The target here is the bacterial cell division protein ZapA, and the binder is a nanobody. Every structure and every binding outcome below is a computer prediction; none has been measured in a laboratory. Residues are numbered sequentially along each chain as shown.

Target sequence: MSDAQPISVSILDKEYKVACPVGEQTALLASAEYLDSKMREVRDSGKIIGSERVAVITALNITNDLLNANQTDNGISQDLTPRLKNLESKIIQVLEDARQLEN
Starting design, the first reference: QVKLQESGGGLVQPGESLTLSCAVSVRTGFVAVMGWYRQAPGKQREMVASISKRGTTVYLDSVKGRFTVSRDNTKNTVKLQMNSLKPEDTAIYYCNAVVINGGRATDYWGQGTQVTVSS

Backbone model:
């Protein structure tokens, strides 16, 4: 297993290289587009200053939405797939790795 | 509902070119990623090229430099320019769209179009 290849995703106009197993590239791109759109909503509100603060607030909003969706339809909705959750975790790790690689 | 309409397949000689096109209509949400997969007889479906709404592209290694994916966000149309076609490119090519609606991502697929590169 095995052939993870780096691909670049753009989030708030910054490029991040993410190691991505073959077969998951399309899902990673979709996750990046969703995250980017949510971060732009927070940034464009004008109330949050700094890309790190924007990222944390955005992650809290997404996490809240995730937890509310799971609670609202516990007996019916099991619709967040493990792949989406795994890709969200990979994106969060990419942001942390990018901080360590700067300077 | 999401609808995908593909066009552009056919039979060509090695070294020739084809352009595949796919239009995606959505009522709600947005099309985060569009792209093309292919499946040859007896093989697994594989991603050929994908392009995000912001224009980030990913290609199968064996088609890099020969194939170019592009999308028009106004029309939600994705195209695949296939140059220098080889017999090993023979497959059914499927348009794919990943639509995000209400925090949920769903894959949608076209019916497929045959591309045959004769030897």
């Amino acid at each position: 297993m095995s052939d993870a290849q780096p691909i670049s995703v753009s989030i708030l106009d910054k490029e991040y290289k993410v190691a991505c197993p073959v077969g998951e590239q399309t899902a990673l791109l979709a996750s990046a587009e969703y995250l980017d759109s949510k971060m732009r909503e927070v940034r464009d509100s004008g109330k949050i200053i700094g890309s790190e603060r924007v990222a944390v607030i955005t992650a809290l909003n997404i996490t809240n939405d995730l937890l509310n969706a799971n609670q609202t339809d516990n007996g019916i909705s099991q619709d967040l797939t493990p792949r989406l959750k795994n890709l969200e975790s990979k994106i969060i790790q990419v942001l942390e790795d990018a901080r360590q690689l700067e300077n | 509902q999401v609808k995908l309409q593909e066009s552009g397949g056919g039979l060509v000689q090695p070294g020739e070119s084809l352009t595949l096109s796919c239009a995606v209509s959505v009522r709600t949400g947005f099309v985060a990623v569009m792209g093309w997969y292919r499946q040859a007889p007896g093989k697994q479906r594989e991603m050929v090229a994908s392009i995000s709404k912001r224009g980030t592209t990913v290609y199968l290694d064996s088609v890099k430099g020969r194939f170019t994916v592009s999308r028009d966000n106004t029309k939600n149309t994705v195209k695949l320019q296939m140059n220098s076609l080889k017999p090993e490119d023979t497959a059914i090519y499927y348009c794919n769209a990943v639509v995000i609606n209400g925090g949920r991502a769903t894959d949608y697929w076209g019916q497929g179009t045959q591309v045959t590169v004769s030897s």

Q: Would the V58L variant outcompete the reference for the target?

A: Plausibly not; the two are predicted to be evenly matched, so the reference keeps V58. This binder residue sits in CDR2, against the target's I7, Q25 and L29, and leucine touches the same three. Nearby, the binder's V33 loses its contact with T26 and S50 loses its hydrogen bond there. A likely reason for the tie is that one greasy side chain replaces another of similar size.

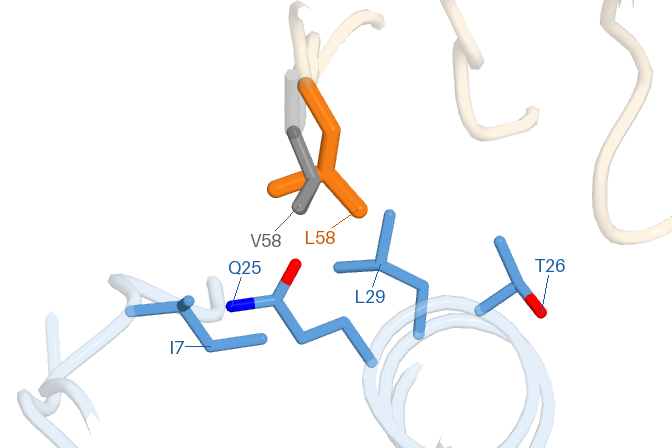
V58L in close-up, with the old side chain gray, the new one orange and the target's I7, Q25, T26 and L29 blue. Each close-up shows one of several predicted models, with close polar atoms joined by dashes; the text follows the consensus of the predictions, so the two can differ.

Q: We are trying to decide which designs to keep, so may I ask whether the V33H variant should bind the target worse than the reference?

A: Yes, far worse than the reference, by prediction, so V33 stays. V33 is a CDR1 residue resting on the target's T26, L29 and A30. With histidine there, the model no longer settles on a trustworthy pose, so there are no new contacts to read. Histidine is larger and more polar than valine, which probably suits the greasy L29 and A30 poorly.

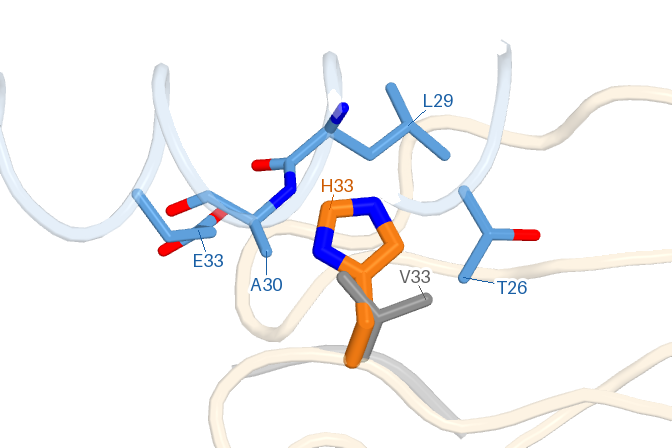
V33H laid onto the reference's pose, near the target's T26, L29, A30 and E33.

Q: Evaluate V33Q: better binder, worse binder, or equivalent?

A: Worse binder, and by a large predicted margin; V33 is kept again. The starting valine has the same neighbors as before, T26, L29 and A30 on the target, and glutamine leaves the model without a reliable pose. Glutamine is uncharged but polar and longer than valine, so the plausible problem is a polar group placed where a compact greasy one had been.

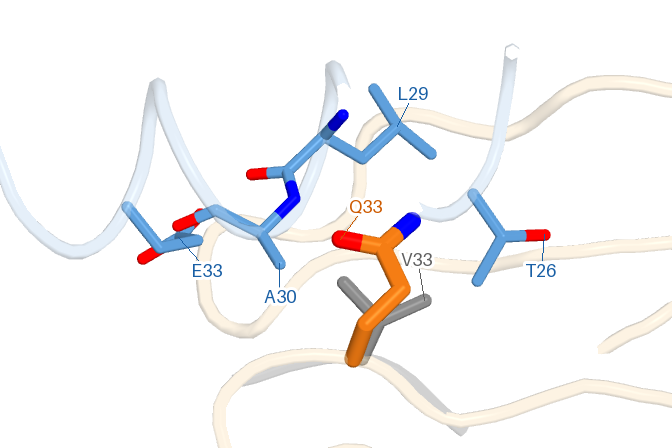
V33Q laid onto the reference's pose, near the target's T26, L29, A30 and E33.

Q: Would the V33L/T56E/I100F variant outcompete the reference for the target?

A: No, plausibly it would lose, and heavily. The reference is still the starting design. In it, V33 touches the target's T26, L29 and A30, T56 in CDR2 touches L29, and I100 in CDR3 touches Y34. None of these contacts can be followed into the variant, whose pose is unreliable. The glutamate puts a charge beside greasy L29, a possible cause, but the three substitutions came together and the blame can't be divided.

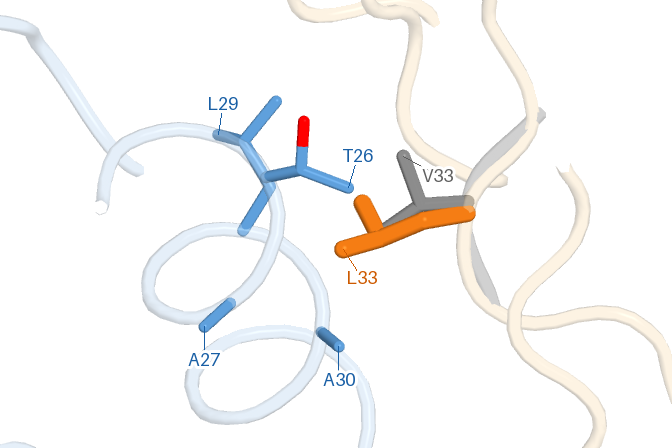
V33L laid onto the reference's pose, near the target's T26, A27, L29 and A30.

Q: We are trying to decide which designs to keep, so may I ask whether the T56S variant should bind the target worse than the reference?

A: No, it should bind better, according to the prediction, and S56 is carried forward in the new reference. In CDR2, T56 had only touched the target's L29. The serine side chain instead hydrogen-bonds to the backbone of S8 and S10. The binder's R54 also shifts, giving up its salt bridge with D13 and coming up against R40. Serine is smaller than threonine and keeps the hydroxyl, which may be what lets it reach the strand's backbone.

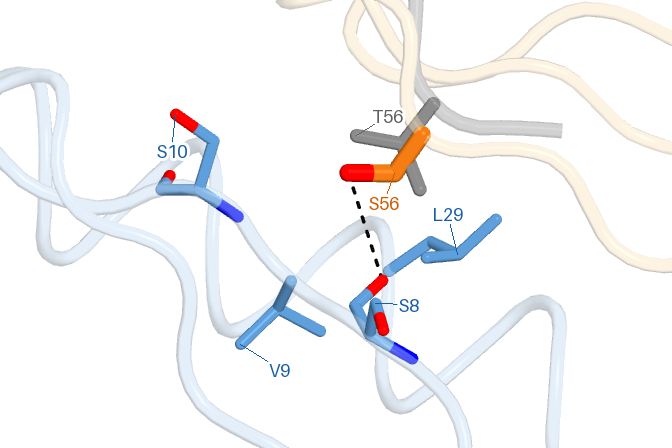
T56S in close-up, with the target's S8, V9, S10 and L29.

Q: Evaluate F30W/R54K: better binder, worse binder, or equivalent?

A: Equivalent, by prediction, so the reference keeps F30 and R54. In CDR1, F30 touches the target's S37, while W30 spreads over E33, Y34 and S37. In CDR2, K54 does much what R54 did: it holds a backbone hydrogen bond to E33 and a salt bridge with D36, and still sits near the like-charged R40. The binder's M47 also gains contact with Q25. Lysine preserves arginine's charge, which fits a tie, though the added tryptophan contacts bring no visible gain.

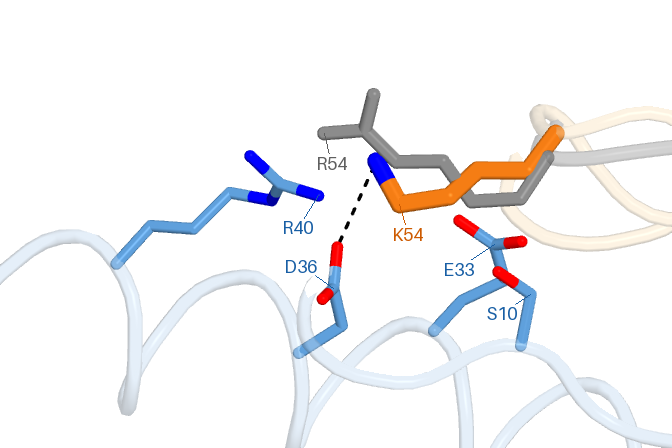
R54K in close-up, with the target's S10, E33, D36 and R40.

Q: Would the F30L/S52R/R104G variant outcompete the reference for the target?

A: No, plausibly it would lose by a wide margin, and the reference is unchanged. There, F30 touches the target's S37, S52 in CDR2 hydrogen-bonds to E33, and R104 in CDR3 forms a salt bridge with D73. The variant has no dependable pose. Glycine has no side chain to pair with D73, so losing that charge pair may contribute, but the trial doesn't separate it from the other two substitutions.

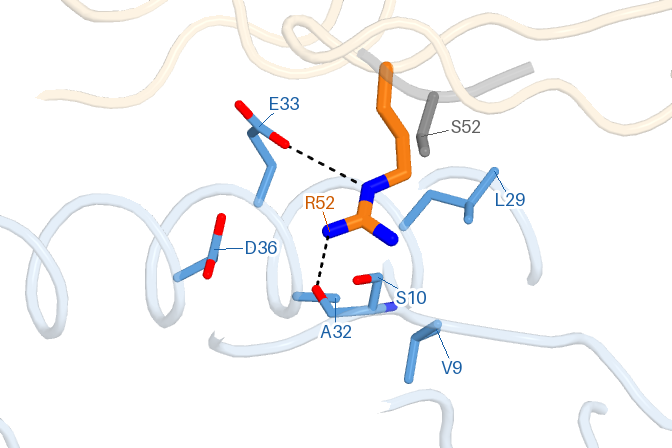
S52R in close-up, with the target's V9, S10, L29, A32, E33 and D36.

Q: We are trying to decide which designs to keep, so may I ask whether the A32P/S56D/R104Q variant should bind the target worse than the reference?

A: Yes, worse than the reference, by prediction; none of the three is kept. P32 in CDR1 still touches the target's A30 and E33. D56 keeps a hydrogen bond to the backbone of S10 and adds one to the S10 side chain, but loses S8. Q104 has no lasting contact where R104 had paired with D73. Elsewhere, F30 gains Y34 and R54 gains S10, while S52 and K53 lose their hydrogen bonds to E33. Uncharged glutamine can't replace the salt bridge, one probable cost among several.

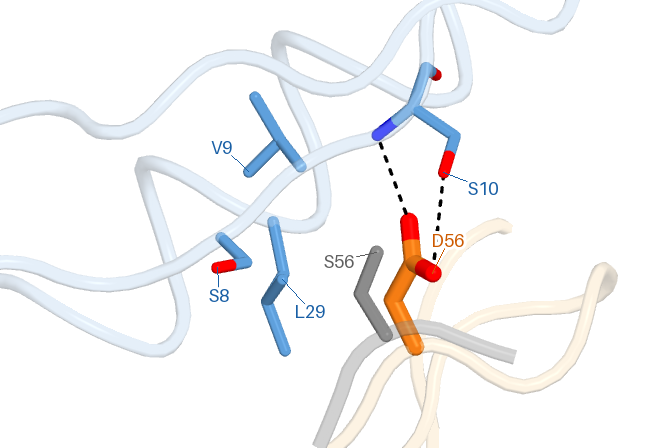
S56D in close-up, with the target's S8, V9, S10 and L29.

Q: Evaluate V33I/S52D/V58L: better binder, worse binder, or equivalent?

A: Worse binder, predicted to be far behind, so the reference still has V33, S52 and V58. These residues meet the target at T26, L29 and A30, at E33, and at I7, Q25 and L29, respectively. The variant's pose can't be trusted. S52D would bring a negative charge to the negative E33, a reasonable suspect. V58L alone was predicted to be neutral in the starting design, but here no single substitution can be blamed.

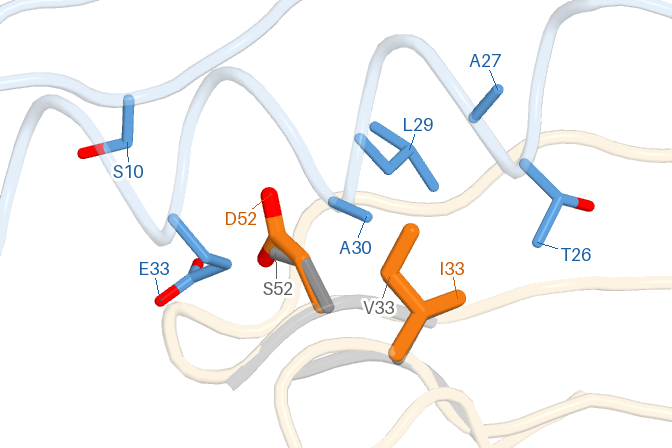
V33I and S52D laid onto the reference's pose, near the target's S10, T26, A27, L29, A30 and E33.

Q: Would the A32R/S50Y variant outcompete the reference for the target?

A: No, plausibly it would lose badly, and A32 and S50 remain. In the reference, A32 of CDR1 lies against the target's A30 and E33, and S50 of CDR2 hydrogen-bonds to T26. No reliable pose emerges for the variant. Both replacements are much bulkier than the residues they displace, so crowding is a fair inference, although arginine's charge might have been expected to suit E33. Which substitution does more harm is unknown.

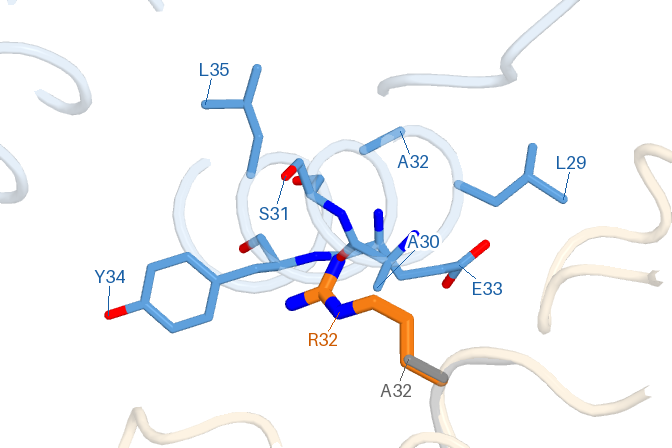
A32R laid onto the reference's pose, near the target's L29, A30, S31, A32, E33, Y34 and L35.

Q: We are trying to decide which designs to keep, so may I ask whether the K53N/S56W variant should bind the target worse than the reference?

A: Yes, far worse than the reference, the prediction says, so K53 and S56 stay. Both are in CDR2. N53 still touches the target's E33 but without the backbone hydrogen bond K53 made. W56 touches S10 and has lost the serine's hydrogen bonds to the backbone of S8 and S10. The binder's M47 gains Q25, evidently too little to compensate. Bulky tryptophan is a poor stand-in for a small polar side chain here, though K53N may share the blame.

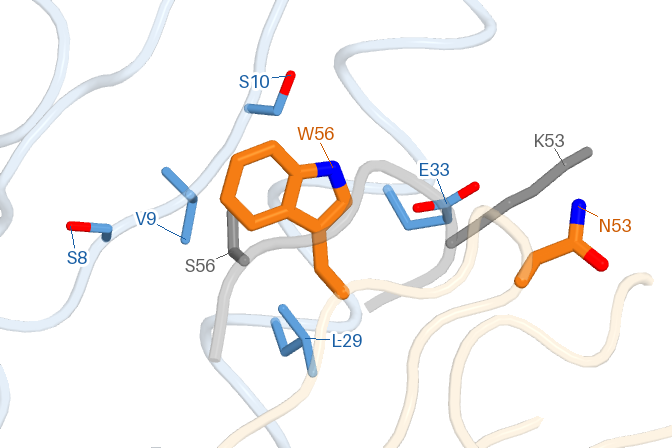
S56W and K53N in close-up, with the target's S8, V9, S10, L29 and E33.

Q: Evaluate A32I/S56A/V98G: better binder, worse binder, or equivalent?

A: Worse binder, by a large predicted margin; the reference is unchanged. Its A32 touches the target's A30 and E33, its S56 hydrogen-bonds to the backbone of S8 and S10, and its V98 in CDR3 touches A30. The variant gives no pose firm enough to show what replaces these. Alanine has no polar group with which to make the serine's hydrogen bonds, so that loss is a likely part of the result, inseparable from the other two changes.

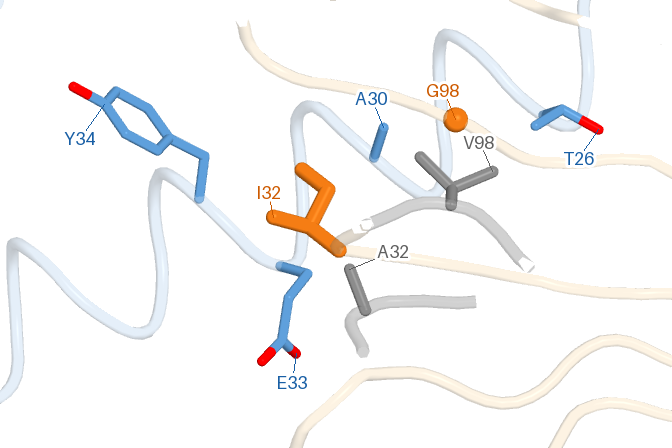
A32I and V98G in close-up, with the target's T26, A30, E33 and Y34.

Q: Would the S56N/D107N variant outcompete the reference for the target?

A: Yes, plausibly it would, and both substitutions pass into the new reference. The N56 side chain keeps the hydrogen bonds to the backbone of the target's S8 and S10, adds others to S10 and E15, and touches S8 and V9. The binder's R54 also gains S10. Position 107, in CDR3, has no lasting contact before or after. Asparagine is longer than serine and still uncharged and polar, which may explain its wider reach, but D107N's share remains untested.

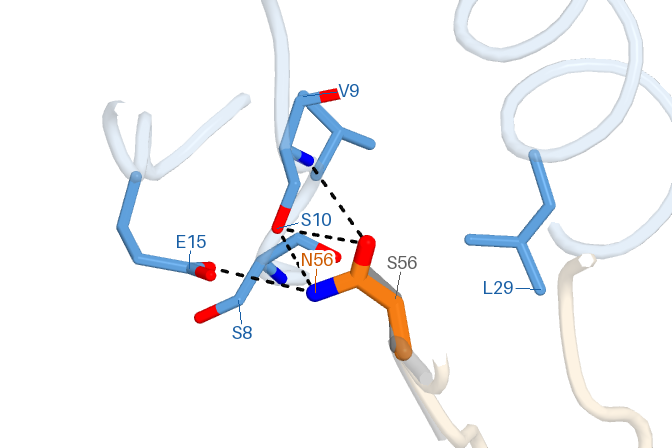
S56N in close-up, with the target's S8, V9, S10, E15 and L29.

Q: We are trying to decide which designs to keep, so may I ask whether the S52Y/R54Y variant should bind the target worse than the reference?

A: Yes, far worse than the reference, by prediction, so S52 and R54 are retained. S52 touches the target's L29 and E33 and hydrogen-bonds to E33. R54 touches S10 and E33 and pairs with D36. The variant's pose is too uncertain to read. Two large aromatic rings replace a small residue and a charged one in the same short loop, so crowding is plausible, but the pair was not split.

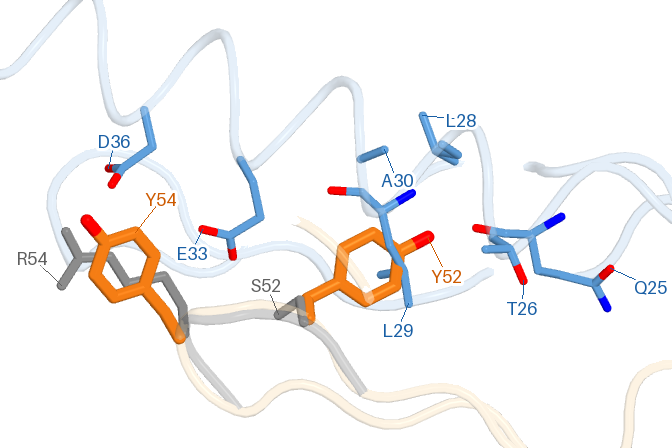
R54Y and S52Y laid onto the reference's pose, near the target's Q25, T26, L28, L29, A30, E33 and D36.

Q: Evaluate S52N/N56K: better binder, worse binder, or equivalent?

A: Worse binder, again far behind in the prediction, leaving S52 and N56 in the reference. There, S52 hydrogen-bonds to the target's E33, while N56 hydrogen-bonds to S10, E15 and the backbone of S8 and S10. No trustworthy pose shows what N52 and K56 do instead. Lysine is longer than asparagine and charged, so it may not fit that network, but S52N could be equally responsible.

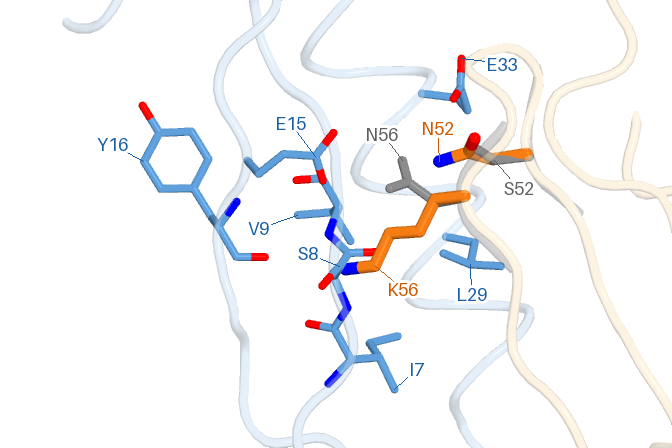
N56K and S52N laid onto the reference's pose, near the target's I7, S8, V9, E15, Y16, L29 and E33.

Q: Would the A32V/V33I variant outcompete the reference for the target?

A: No, plausibly it would lose by a wide margin, and CDR1 keeps A32 and V33. A32 lies against the target's A30 and E33, and V33 against T26, L29 and A30. The variant has no reliable pose. Both substitutions stay greasy and each adds only a little bulk, so the inference is that space is tight along this stretch. Which of the two matters more is not shown.

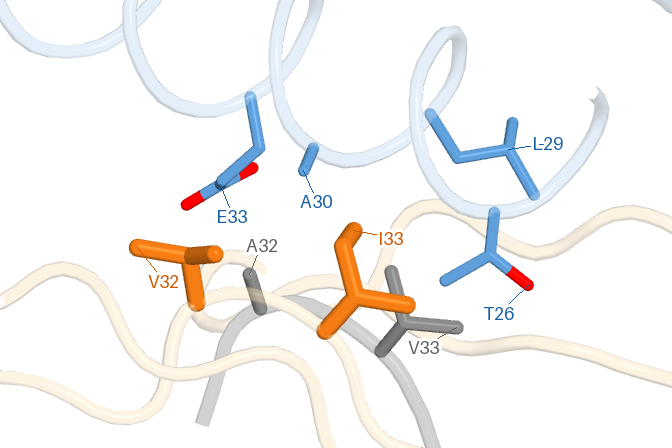
V33I and A32V in close-up, with the target's T26, L29, A30 and E33.

Q: We are trying to decide which designs to keep, so may I ask whether the F30W/R54A/N101D variant should bind the target worse than the reference?

A: No, it should bind better, by prediction, and all three substitutions are adopted. W30 keeps the target's E33 and S37 and adds Y34. A54 keeps only the backbone hydrogen bond to E33, giving up R54's contact with S10 and its salt bridge with D36, but also its closeness to the like-charged R40. Position 101, in CDR3, has no lasting contact either way. Relief from that repulsion may outweigh the lost salt bridge, though the trial can't separate it from the other changes.

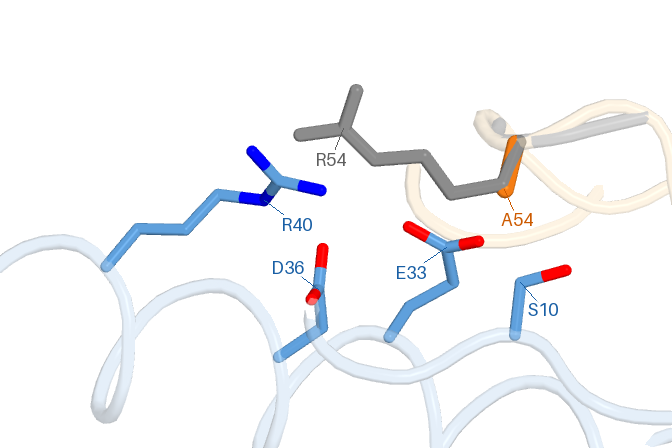
R54A in close-up, with the target's S10, E33, D36 and R40.

Q: Which design is the overall best, and how does it compare with the start?

A: It is this last variant, carrying F30W, R54A, T56N, N101D and D107N relative to the starting design. It is predicted to bind far better than the start, with moderate confidence in its modelled interface.

Final design: QVKLQESGGGLVQPGESLTLSCAVSVRTGWVAVMGWYRQAPGKQREMVASISKAGNTVYLDSVKGRFTVSRDNTKNTVKLQMNSLKPEDTAIYYCNAVVIDGGRATNYWGQGTQVTVSS

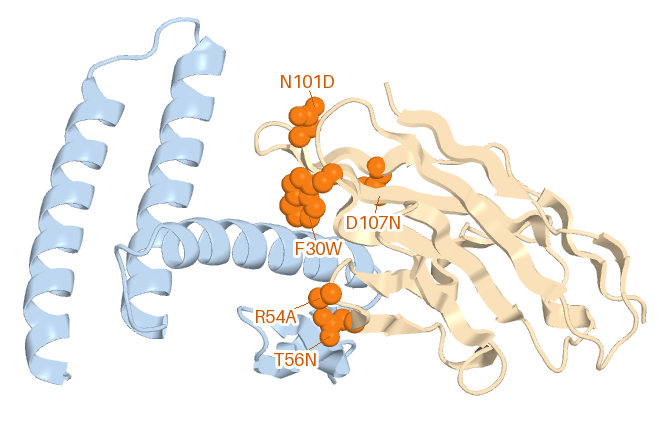
The whole final complex, with the target pale blue, the binder pale orange and the side chains that differ from the start shown as orange spheres.

Q: What does this target want from a binder?

A: The predictions favor a compact, greasy CDR1 center. V33 sits against the target's T26, L29 and A30, and histidine or glutamine alone is predicted to ruin it; leucine and isoleucine also fail, but only in combinations. A32 beside it is best left small, with the same doubt. At position 30, tryptophan reaches E33, Y34 and S37, yet its own benefit is unproven.

In CDR2, position 56 favors a small or medium uncharged side chain that can hydrogen-bond to the strand at S8 and S10. Serine helps alone and asparagine helps alongside D107N, while alanine, tryptophan and charged residues all sit in losing combinations. S52, which hydrogen-bonds to E33, is best kept, since every replacement lost, always in company. Position 54 doesn't need its positive charge: lysine goes with a tie, alanine with a gain. Position 58 accepts valine or leucine, at least in the starting design.

In CDR3, keep R104 for its salt bridge with D73, and V98 and I100 for A30 and Y34, though none of these was tested alone. Above all, avoid polar groups at V33 and, more tentatively, extra bulk at A32 or S52.